Let's start with the surface the binder covers. It is a sheet of strands studded with aromatic rings and a few acidic side chains, bordered by loops that are partly greasy and partly polar. It belongs to our target, a C-type lysozyme inhibitor domain-containing protein from Microvirgula. The binder is a small protein of 81 residues, built from helices. Every structure and every effect on binding I describe came out of a computation, and none was measured at the bench.

The target sequence: MTLRPGLLYPALLAALLAAPAAKAAGVDRYRCDNGVRFTVRDMPLDLSGLTRVDLRYRDRHYLLTPVASEQGNRFENAQLVWQWQTDPPGSALFWRGADGEHRFAENCRQIG
The starting binder: ERLSLEEIARFFERMAAAGDDSALAILERLGEGKRPQVRHAFNTYLQLRRLAREGKFSPDNEEARITRKRFRRNLRALLAR

Predicted structure:
Amino acid sequence: MTLRPGLLYPALLAALLAAPAAKAAGVDRYRCDNGVRFTVRDMPLDLSGLTRVDLRYRDRHYLLTPVASEQGNRFENAQLVWQWQTDPPGSALFWRGADGEHRFAENCRQIG
Amino acid sequence: ERLSLEEIARFFERMAAAGDDSALAILERLGEGKRPQVRHAFNTYLQLRRLAREGKFSPDNEEARITRKRFRRNLRALLAR
Repeated sequence: MTLRPGLLYPALLAALLAAPAAKAAGVDRYRCDNGVRFTVRDMPLDLSGLTRVDLRYRDRHYLLTPVASEQGNRFENAQLVWQWQTDPPGSALFWRGADGEHRFAENCRQIG
Repeated sequence: ERLSLEEIARFFERMAAAGDDSALAILERLGEGKRPQVRHAFNTYLQLRRLAREGKFSPDNEEARITRKRFRRNLRALLAR
């Protein structure tokens, strides 16, 4: 089967109309190899045209800004880096300090 | 009949250059059920759009080069089964 043009448009429109625009606000849970856990929530689009993430770790919230990186998908602020790779899939957490970045969790994957 | 990853990526890059946010809905639909892949594709698309709006979309711009490369990798991950 591949009756693409005429049948896909109505189905796409119906899916968009029925799609739960409200379900996107969920909190994603992560677990790392060393037992570190954290959650990530996507923030609303800001005035700069970016979506930041709210990363919660040990009851503290870190608002992280997406930045361009050769090494992977990277979100950061002054204290914390969350860097995700697509191949192999997984992410890591780093503390930022005056002496550089120090990884404290690796192979962090979404569990829920 | 099948579009290559490169052709699909150039389509989205043209939409970003035009400031066309219908790309976001398309990315979300392509990645339904793949929350991290959607997040990363979404964010790198928005970075491309911002760079285009700021006049920083040329191939010579370092941030644009990195962001296009990252977006294409994110798109590959989003489209993988």

On the target, the strands supplied Asp28, Tyr30, Asp42, Phe75, Trp82 and Trp84, and the loops supplied residues such as Leu45, Thr51, Ala68 and Glu70. The binder met them mostly with helix 3. There, Arg35 and Arg39 formed salt bridges with target Asp28, and Arg39 also reached Asp42. His40 sat against Asn73, Phe75 and Trp84. Helix 4 covered the loop around Ala68 and Glu70, using Ile66 and Arg70. This was our first parent sequence.

Trial 1 made three swaps: E28K in helix 2, H40G in helix 3 and E63P in helix 4. Glu28 had no steady contact with the target, His40 lay against target Asn73, Phe75 and Trp84, and Glu63 only grazed Ala68. Basically, the trio was predicted to push binding far downward, so the parent sequence stayed. The model could not place the variant with any confidence, which leaves no new contacts to read. Glycine and proline both tend to weaken helices, which may have contributed, but the three swaps can't be separated.

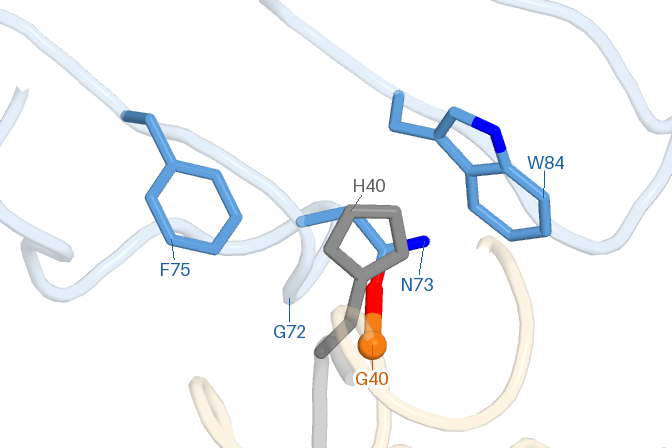
Close-up of H40G, with the old side chain in gray, the new one in orange, and target residues Gly72, Asn73, Phe75 and Trp84 in blue. Here and below, any dashes link polar atoms that lie close in one sampled model; a bond that most other predictions lack is treated as absent in the text.

Trial 2 was a single swap, R35F, near the start of helix 3. Arg35 made a salt bridge with target Asp28 and hydrogen-bonded to the backbone of Ala24 and Gly26. Binding strength for the R35F variant was predicted to be far lower than for the parent sequence, which was kept. Again no trustworthy placement emerged. Phenylalanine carries no charge, so it could not have answered Asp28, and that is the likely reason.

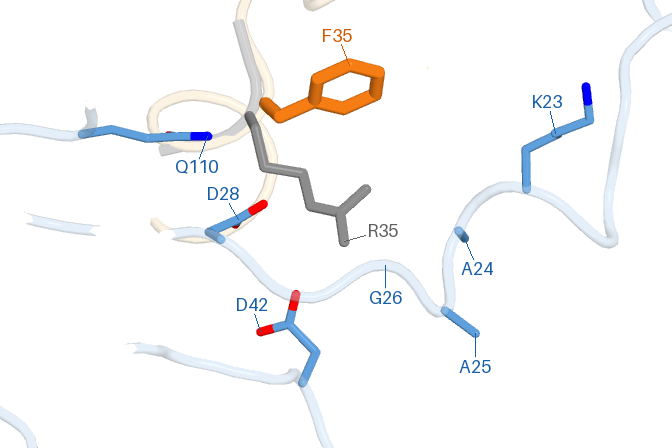
Close-up of R35F, laid onto the earlier design's pose, with target residues including Gly26, Asp28 and Asp42.

Trial 3 combined E28F, H40I and Q47M. Glu28 still had no steady partner, His40 had its place beside Asn73, Phe75 and Trp84, and Gln47 in helix 3 lightly touched Leu50, Pro66, Val67 and Ala68. With these three swaps, the binder was predicted to grip the target far worse, and the parent sequence held. The computed pose was too uncertain to interpret. Isoleucine lacks histidine's polar ring, which may have mattered next to Asn73, though the other two swaps could equally be to blame.

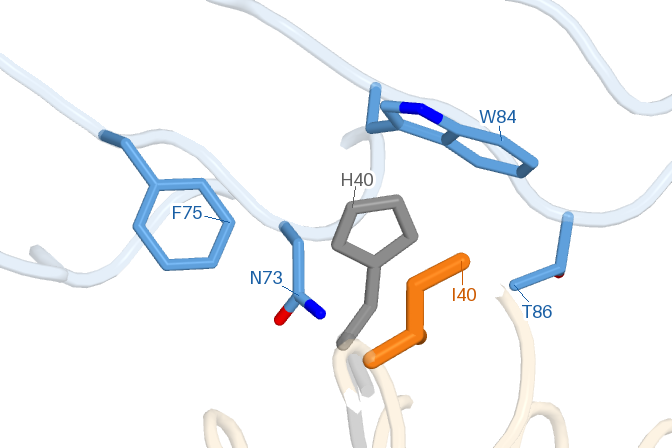
Close-up of H40I, with target residues Asn73, Phe75, Trp84 and Thr86.

Trial 4 was R70F, in helix 4. Arg70 hydrogen-bonded to the backbone of target Glu70 and rested on Gly72 and Asn73. Basically, R70F was predicted to push binding far downward, and the parent sequence was unchanged. The model gave no dependable interface for it. The swap removed a positive charge beside an acidic residue, a plausible cause.

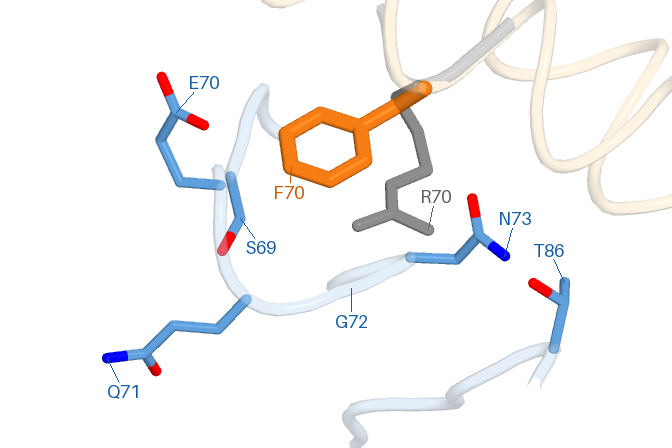
Close-up of R70F, laid onto the earlier design's pose, with target residues including Glu70, Gly72 and Asn73.

Trial 5 was E1I, at the loose front end of the binder, where Glu1 had no steady contact with the target. Binding strength for the E1I variant was predicted to be about level with the parent sequence, which we kept. Ile1 found no steady contact either, and a residue that touches nothing has little to change.

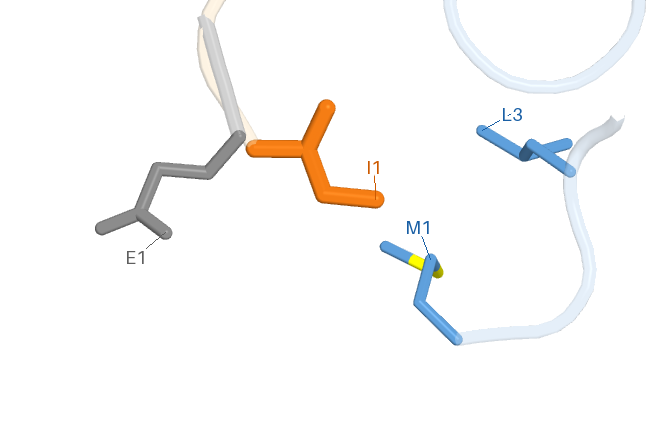
Close-up of E1I, with the old binder laid onto the new pose and target residues Met1 and Leu3.

Trial 6 was T67V, in helix 4, where Thr67 just brushed target Ala68. With T67V, the binder was predicted to grip the target better, and Val67 entered the parent sequence. The listed contact hardly changed: Val67 also just brushed Ala68. Valine is the greasier side chain and may suit that alanine better, but the contacts alone don't account for the gain.

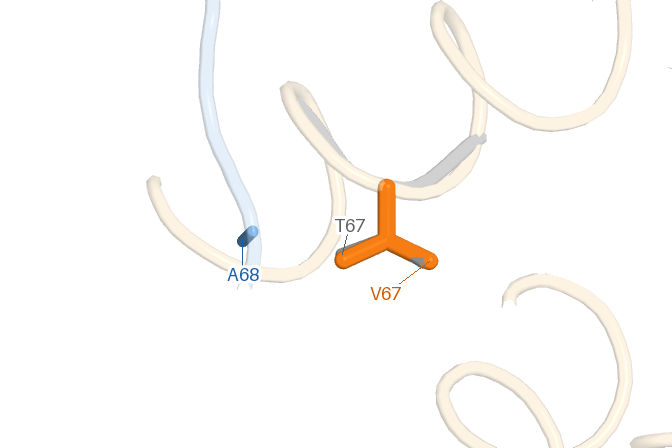
Close-up of T67V, with the old binder laid onto the new pose and target residue Ala68.

Trial 7 made three swaps: P36E and N43F in helix 3, and R73E in helix 4. Pro36 lay against target Trp84, Asn43 hydrogen-bonded to Thr51 and touched Pro66, and Arg73 skimmed Thr86. Basically, the set was predicted to push binding far downward, so the parent sequence with Val67 stayed. No reliable pose came back, and nothing here tells us which of the three did the harm.

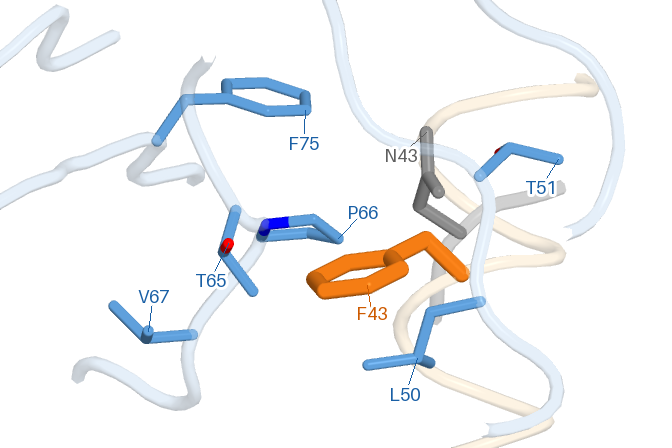
Close-up of N43F, laid onto the earlier design's pose, with target residues including Thr51, Pro66 and Phe75.

Trial 8 brought F11Y in helix 1, with R35V and P36L in helix 3. Phe11 touched target Leu12, Arg35 held its salt bridge with Asp28, and Pro36 sat on Trp84. Binding strength for this variant was predicted to be far lower than for the parent sequence, which went forward untouched. The model could not settle the complex. Valine, like the phenylalanine tried earlier at 35, has no charge to offer Asp28. That fits the result, although two other swaps came along.

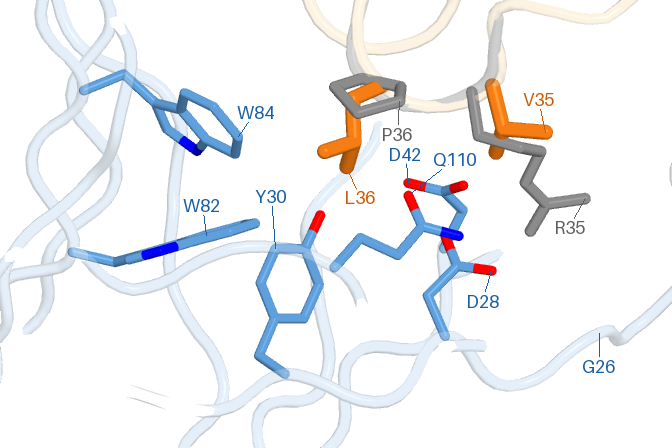
Close-up of R35V and P36L, laid onto the earlier design's pose, with target residues including Asp28, Tyr30 and Trp84.

Trial 9 paired P36E with F42K, both in helix 3. Pro36 rested on target Trp84, while Phe42 had no steady contact with the target. With P36E and F42K, the binder was predicted to grip the target better, and both swaps joined the parent sequence. Glu36 now hydrogen-bonded to Tyr30 and Trp84 and lay against both rings. Lys42 still touched nothing steadily. The new polar contacts at 36 may explain the gain, but the pair was never split, so Lys42 could share in it.

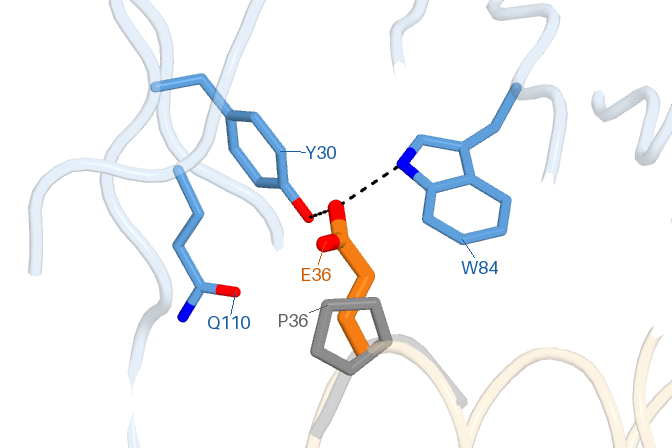
Close-up of P36E, with target residues Tyr30, Trp84 and Gln110.

Trial 10 was N43F, this time alone. Asn43 hydrogen-bonded to target Thr51 and touched Pro66 and Phe75. Basically, N43F was predicted to push binding downward, and the parent sequence kept its asparagine. Yet Phe43 touched more of the target: Asp42, Thr51, Arg52, Val53, Pro66 and Phe75. Nearby, Arg49 and Arg50 gained contacts, while Arg39 lost Phe75 and Gln47 lost a hydrogen bond to the backbone of Ala68. The likely cost was polar, since phenylalanine's side chain cannot replace asparagine's hydrogen bond to Thr51.

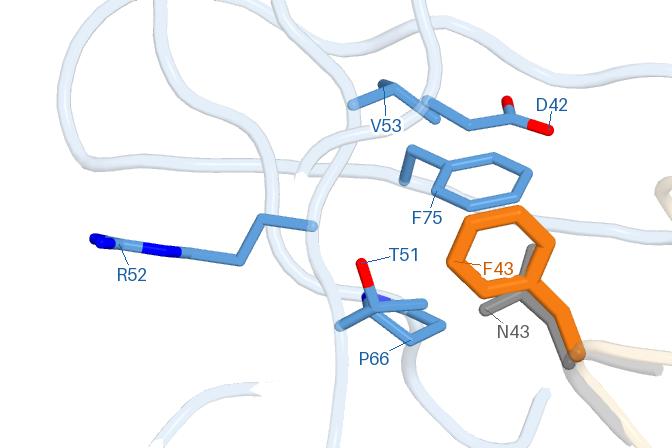
Close-up of N43F, with target residues Asp42, Thr51, Arg52, Val53, Pro66 and Phe75.

Trial 11 was F11E, in helix 1, where Phe11 touched target Leu12. Binding strength for the F11E variant was predicted to be higher than for the parent sequence, so Glu11 was carried forward. Its new neighbor was Leu8. An acidic side chain beside a leucine is no obvious improvement, and the contacts don't explain this one.

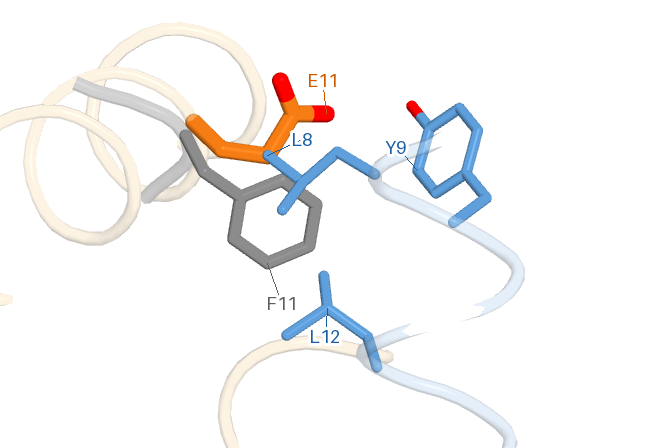
Close-up of F11E, with target residues Leu8, Tyr9 and Leu12.

Trial 12 made three swaps: E1P, E32P and N74H. Glu1 and Glu32 both sat in loops without steady target contacts, while Asn74 in helix 4 hydrogen-bonded to target Asn73. With these swaps, the binder was predicted to grip the target far worse, and the parent sequence remained. There was no credible pose to examine. Losing the Asn74 hydrogen bond is one possible cause, but the two stiff prolines are others.

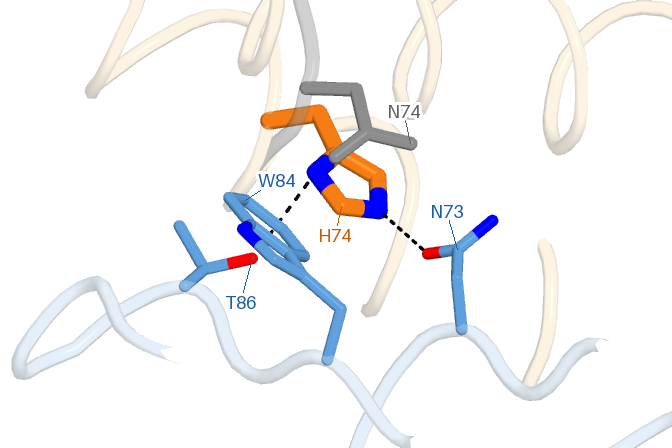
Close-up of N74H, with target residues Asn73, Trp84 and Thr86.

Trial 13 combined E11F, L46H and V67L. Glu11 touched target Leu8, Leu46 in helix 3 sat against Leu45, Leu50 and Thr51, and Val67 touched Ala68. Basically, the trio was predicted to push binding upward, and all three swaps entered the parent sequence, returning position 11 to phenylalanine. Phe11 had no steady contact, His46 kept only Leu45, and Leu67 stayed on Ala68. Elsewhere, Gln37 gained Trp84 and His40 gained Trp82. Asn43 now hydrogen-bonded to the backbone of Thr51 instead of its side chain. Arg35 lost its hydrogen bond to the backbone of Gly26, and Arg39 lost Phe75. With gains and losses this mixed, no single swap earns the credit.

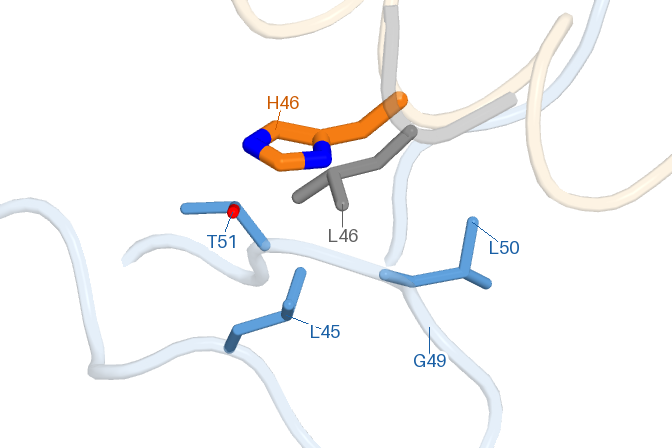
Close-up of L46H, with target residues Leu45, Gly49, Leu50 and Thr51.

Trial 14 was E36F. Glu36 hydrogen-bonded to target Tyr30 and Trp84 and lay against both. Binding strength for the E36F variant was predicted to be far lower than for the parent sequence, which kept its glutamate. Phe36 still covered Tyr30 and Trp84 and added Trp82. Ala77 gained Trp84 as Gln37 lost it. Ring contact apparently could not make up for the two lost hydrogen bonds.

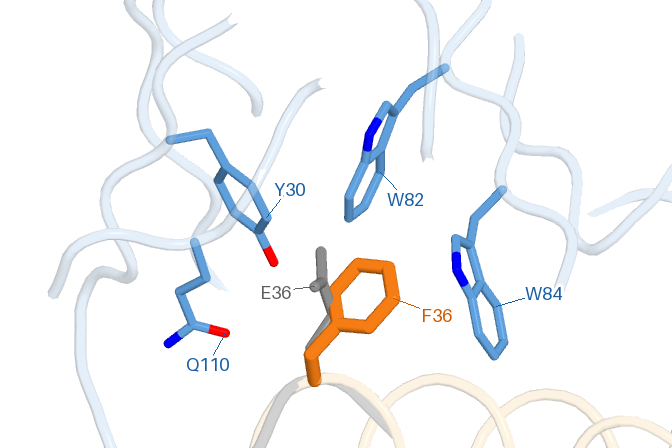
Close-up of E36F, with the old binder laid onto the new pose and target residues Tyr30, Trp82, Trp84 and Gln110.

Trial 15 was T44S, a small swap in helix 3. Thr44 hydrogen-bonded to target Asn73. With T44S, the binder was predicted to grip the target far worse, and the parent sequence kept its threonine. Ser44 made no steady contact, Gln37 lost Trp84, and Gln47 gained a hydrogen bond to the backbone of Ala68. The lost bond to Asn73 probably mattered, though so large a drop is more than these contacts readily explain.

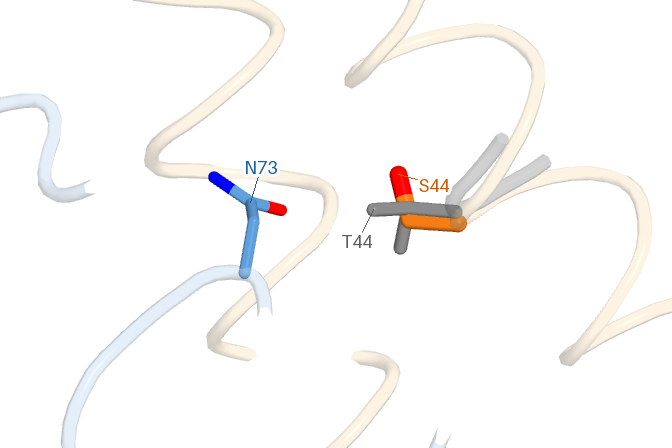
Close-up of T44S, with target residue Asn73.

Trial 16 paired L67T with R70Q, both in helix 4. Leu67 lay on target Ala68, and Arg70 hydrogen-bonded to the backbone of Glu70 while resting on Gly72 and Asn73. Basically, the pair was predicted to push binding far downward, and the parent sequence stood. Thr67 merely grazed Ala68, while Gln70 touched Gly72 and hydrogen-bonded to Asn73. Arg14, Ile26 and Arg35 picked up contacts, but Gln37 lost Trp84, His40 lost Trp82 and Asn43 lost the backbone of Thr51. Glutamine lacks arginine's positive charge, a likely handicap near Glu70, though Thr67 may have added to the damage.

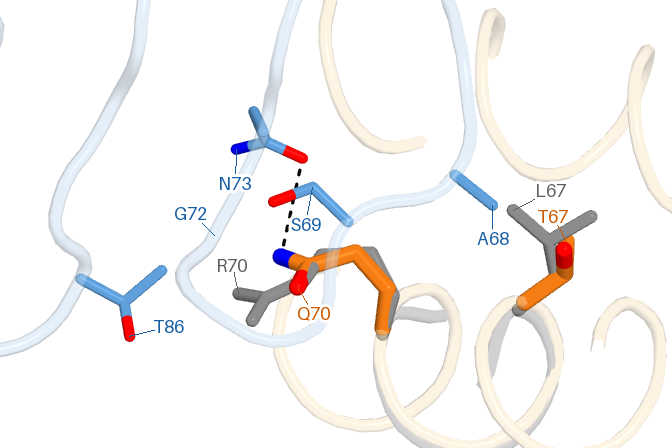
Close-up of L67T and R70Q, with the old binder laid onto the new pose and target residues including Ala68, Gly72 and Asn73.

So the overall best was the sequence that emerged from trial 13, predicted to bind far better than the start. It differs from the start at four positions: Glu36, Lys42, His46 and Leu67.

The final binder: ERLSLEEIARFFERMAAAGDDSALAILERLGEGKREQVRHAKNTYHQLRRLAREGKFSPDNEEARILRKRFRRNLRALLAR

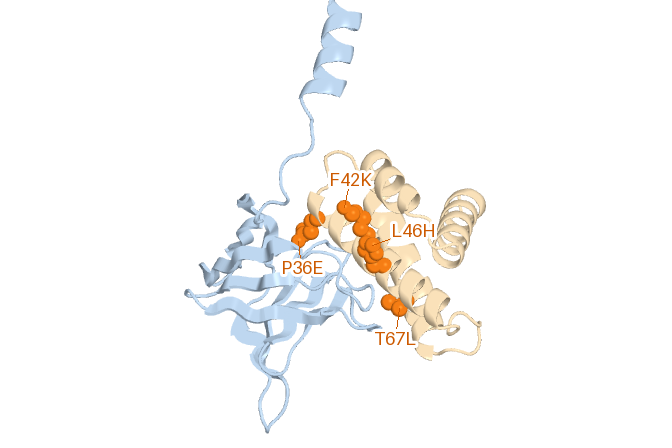
The whole final complex, with the target in pale blue, the binder in pale orange, and the side chains that differ from the start as orange spheres.

What does this target want from a binder? The predictions favor helix 3 as the main contact surface. Position 35 wants a positive charge for target Asp28: phenylalanine failed there alone, and valine failed in company. Arg39, which pairs with Asp28 and Asp42, looks just as fitting but was never varied. Position 36 favors a side chain that can hydrogen-bond to Tyr30 and Trp84 while lying against them, as glutamate does. Phenylalanine there was predicted to be much worse.

Position 40 seems to suit histidine, among Asn73, Phe75 and the tryptophans, but glycine and isoleucine were tried only alongside other swaps. Position 43 favors a small polar side chain that bonds with Thr51, even over a phenylalanine with more contacts. Position 44 favors threonine, bonded to Asn73.

On helix 4, position 67 leans greasy against Ala68. Valine beat threonine on its own, while the evidence for leucine is tangled with other swaps. Position 70 wants arginine near Glu70, and a further acidic residue there looks unwise. Asn74 probably helps through Asn73, but that too was tested only in a group.

The things to avoid, then, are trading charge or hydrogen bonds for bulk, and judging a swap by how much it touches. Positions 11, 42 and 46 remain open questions, because their contacts don't explain their results.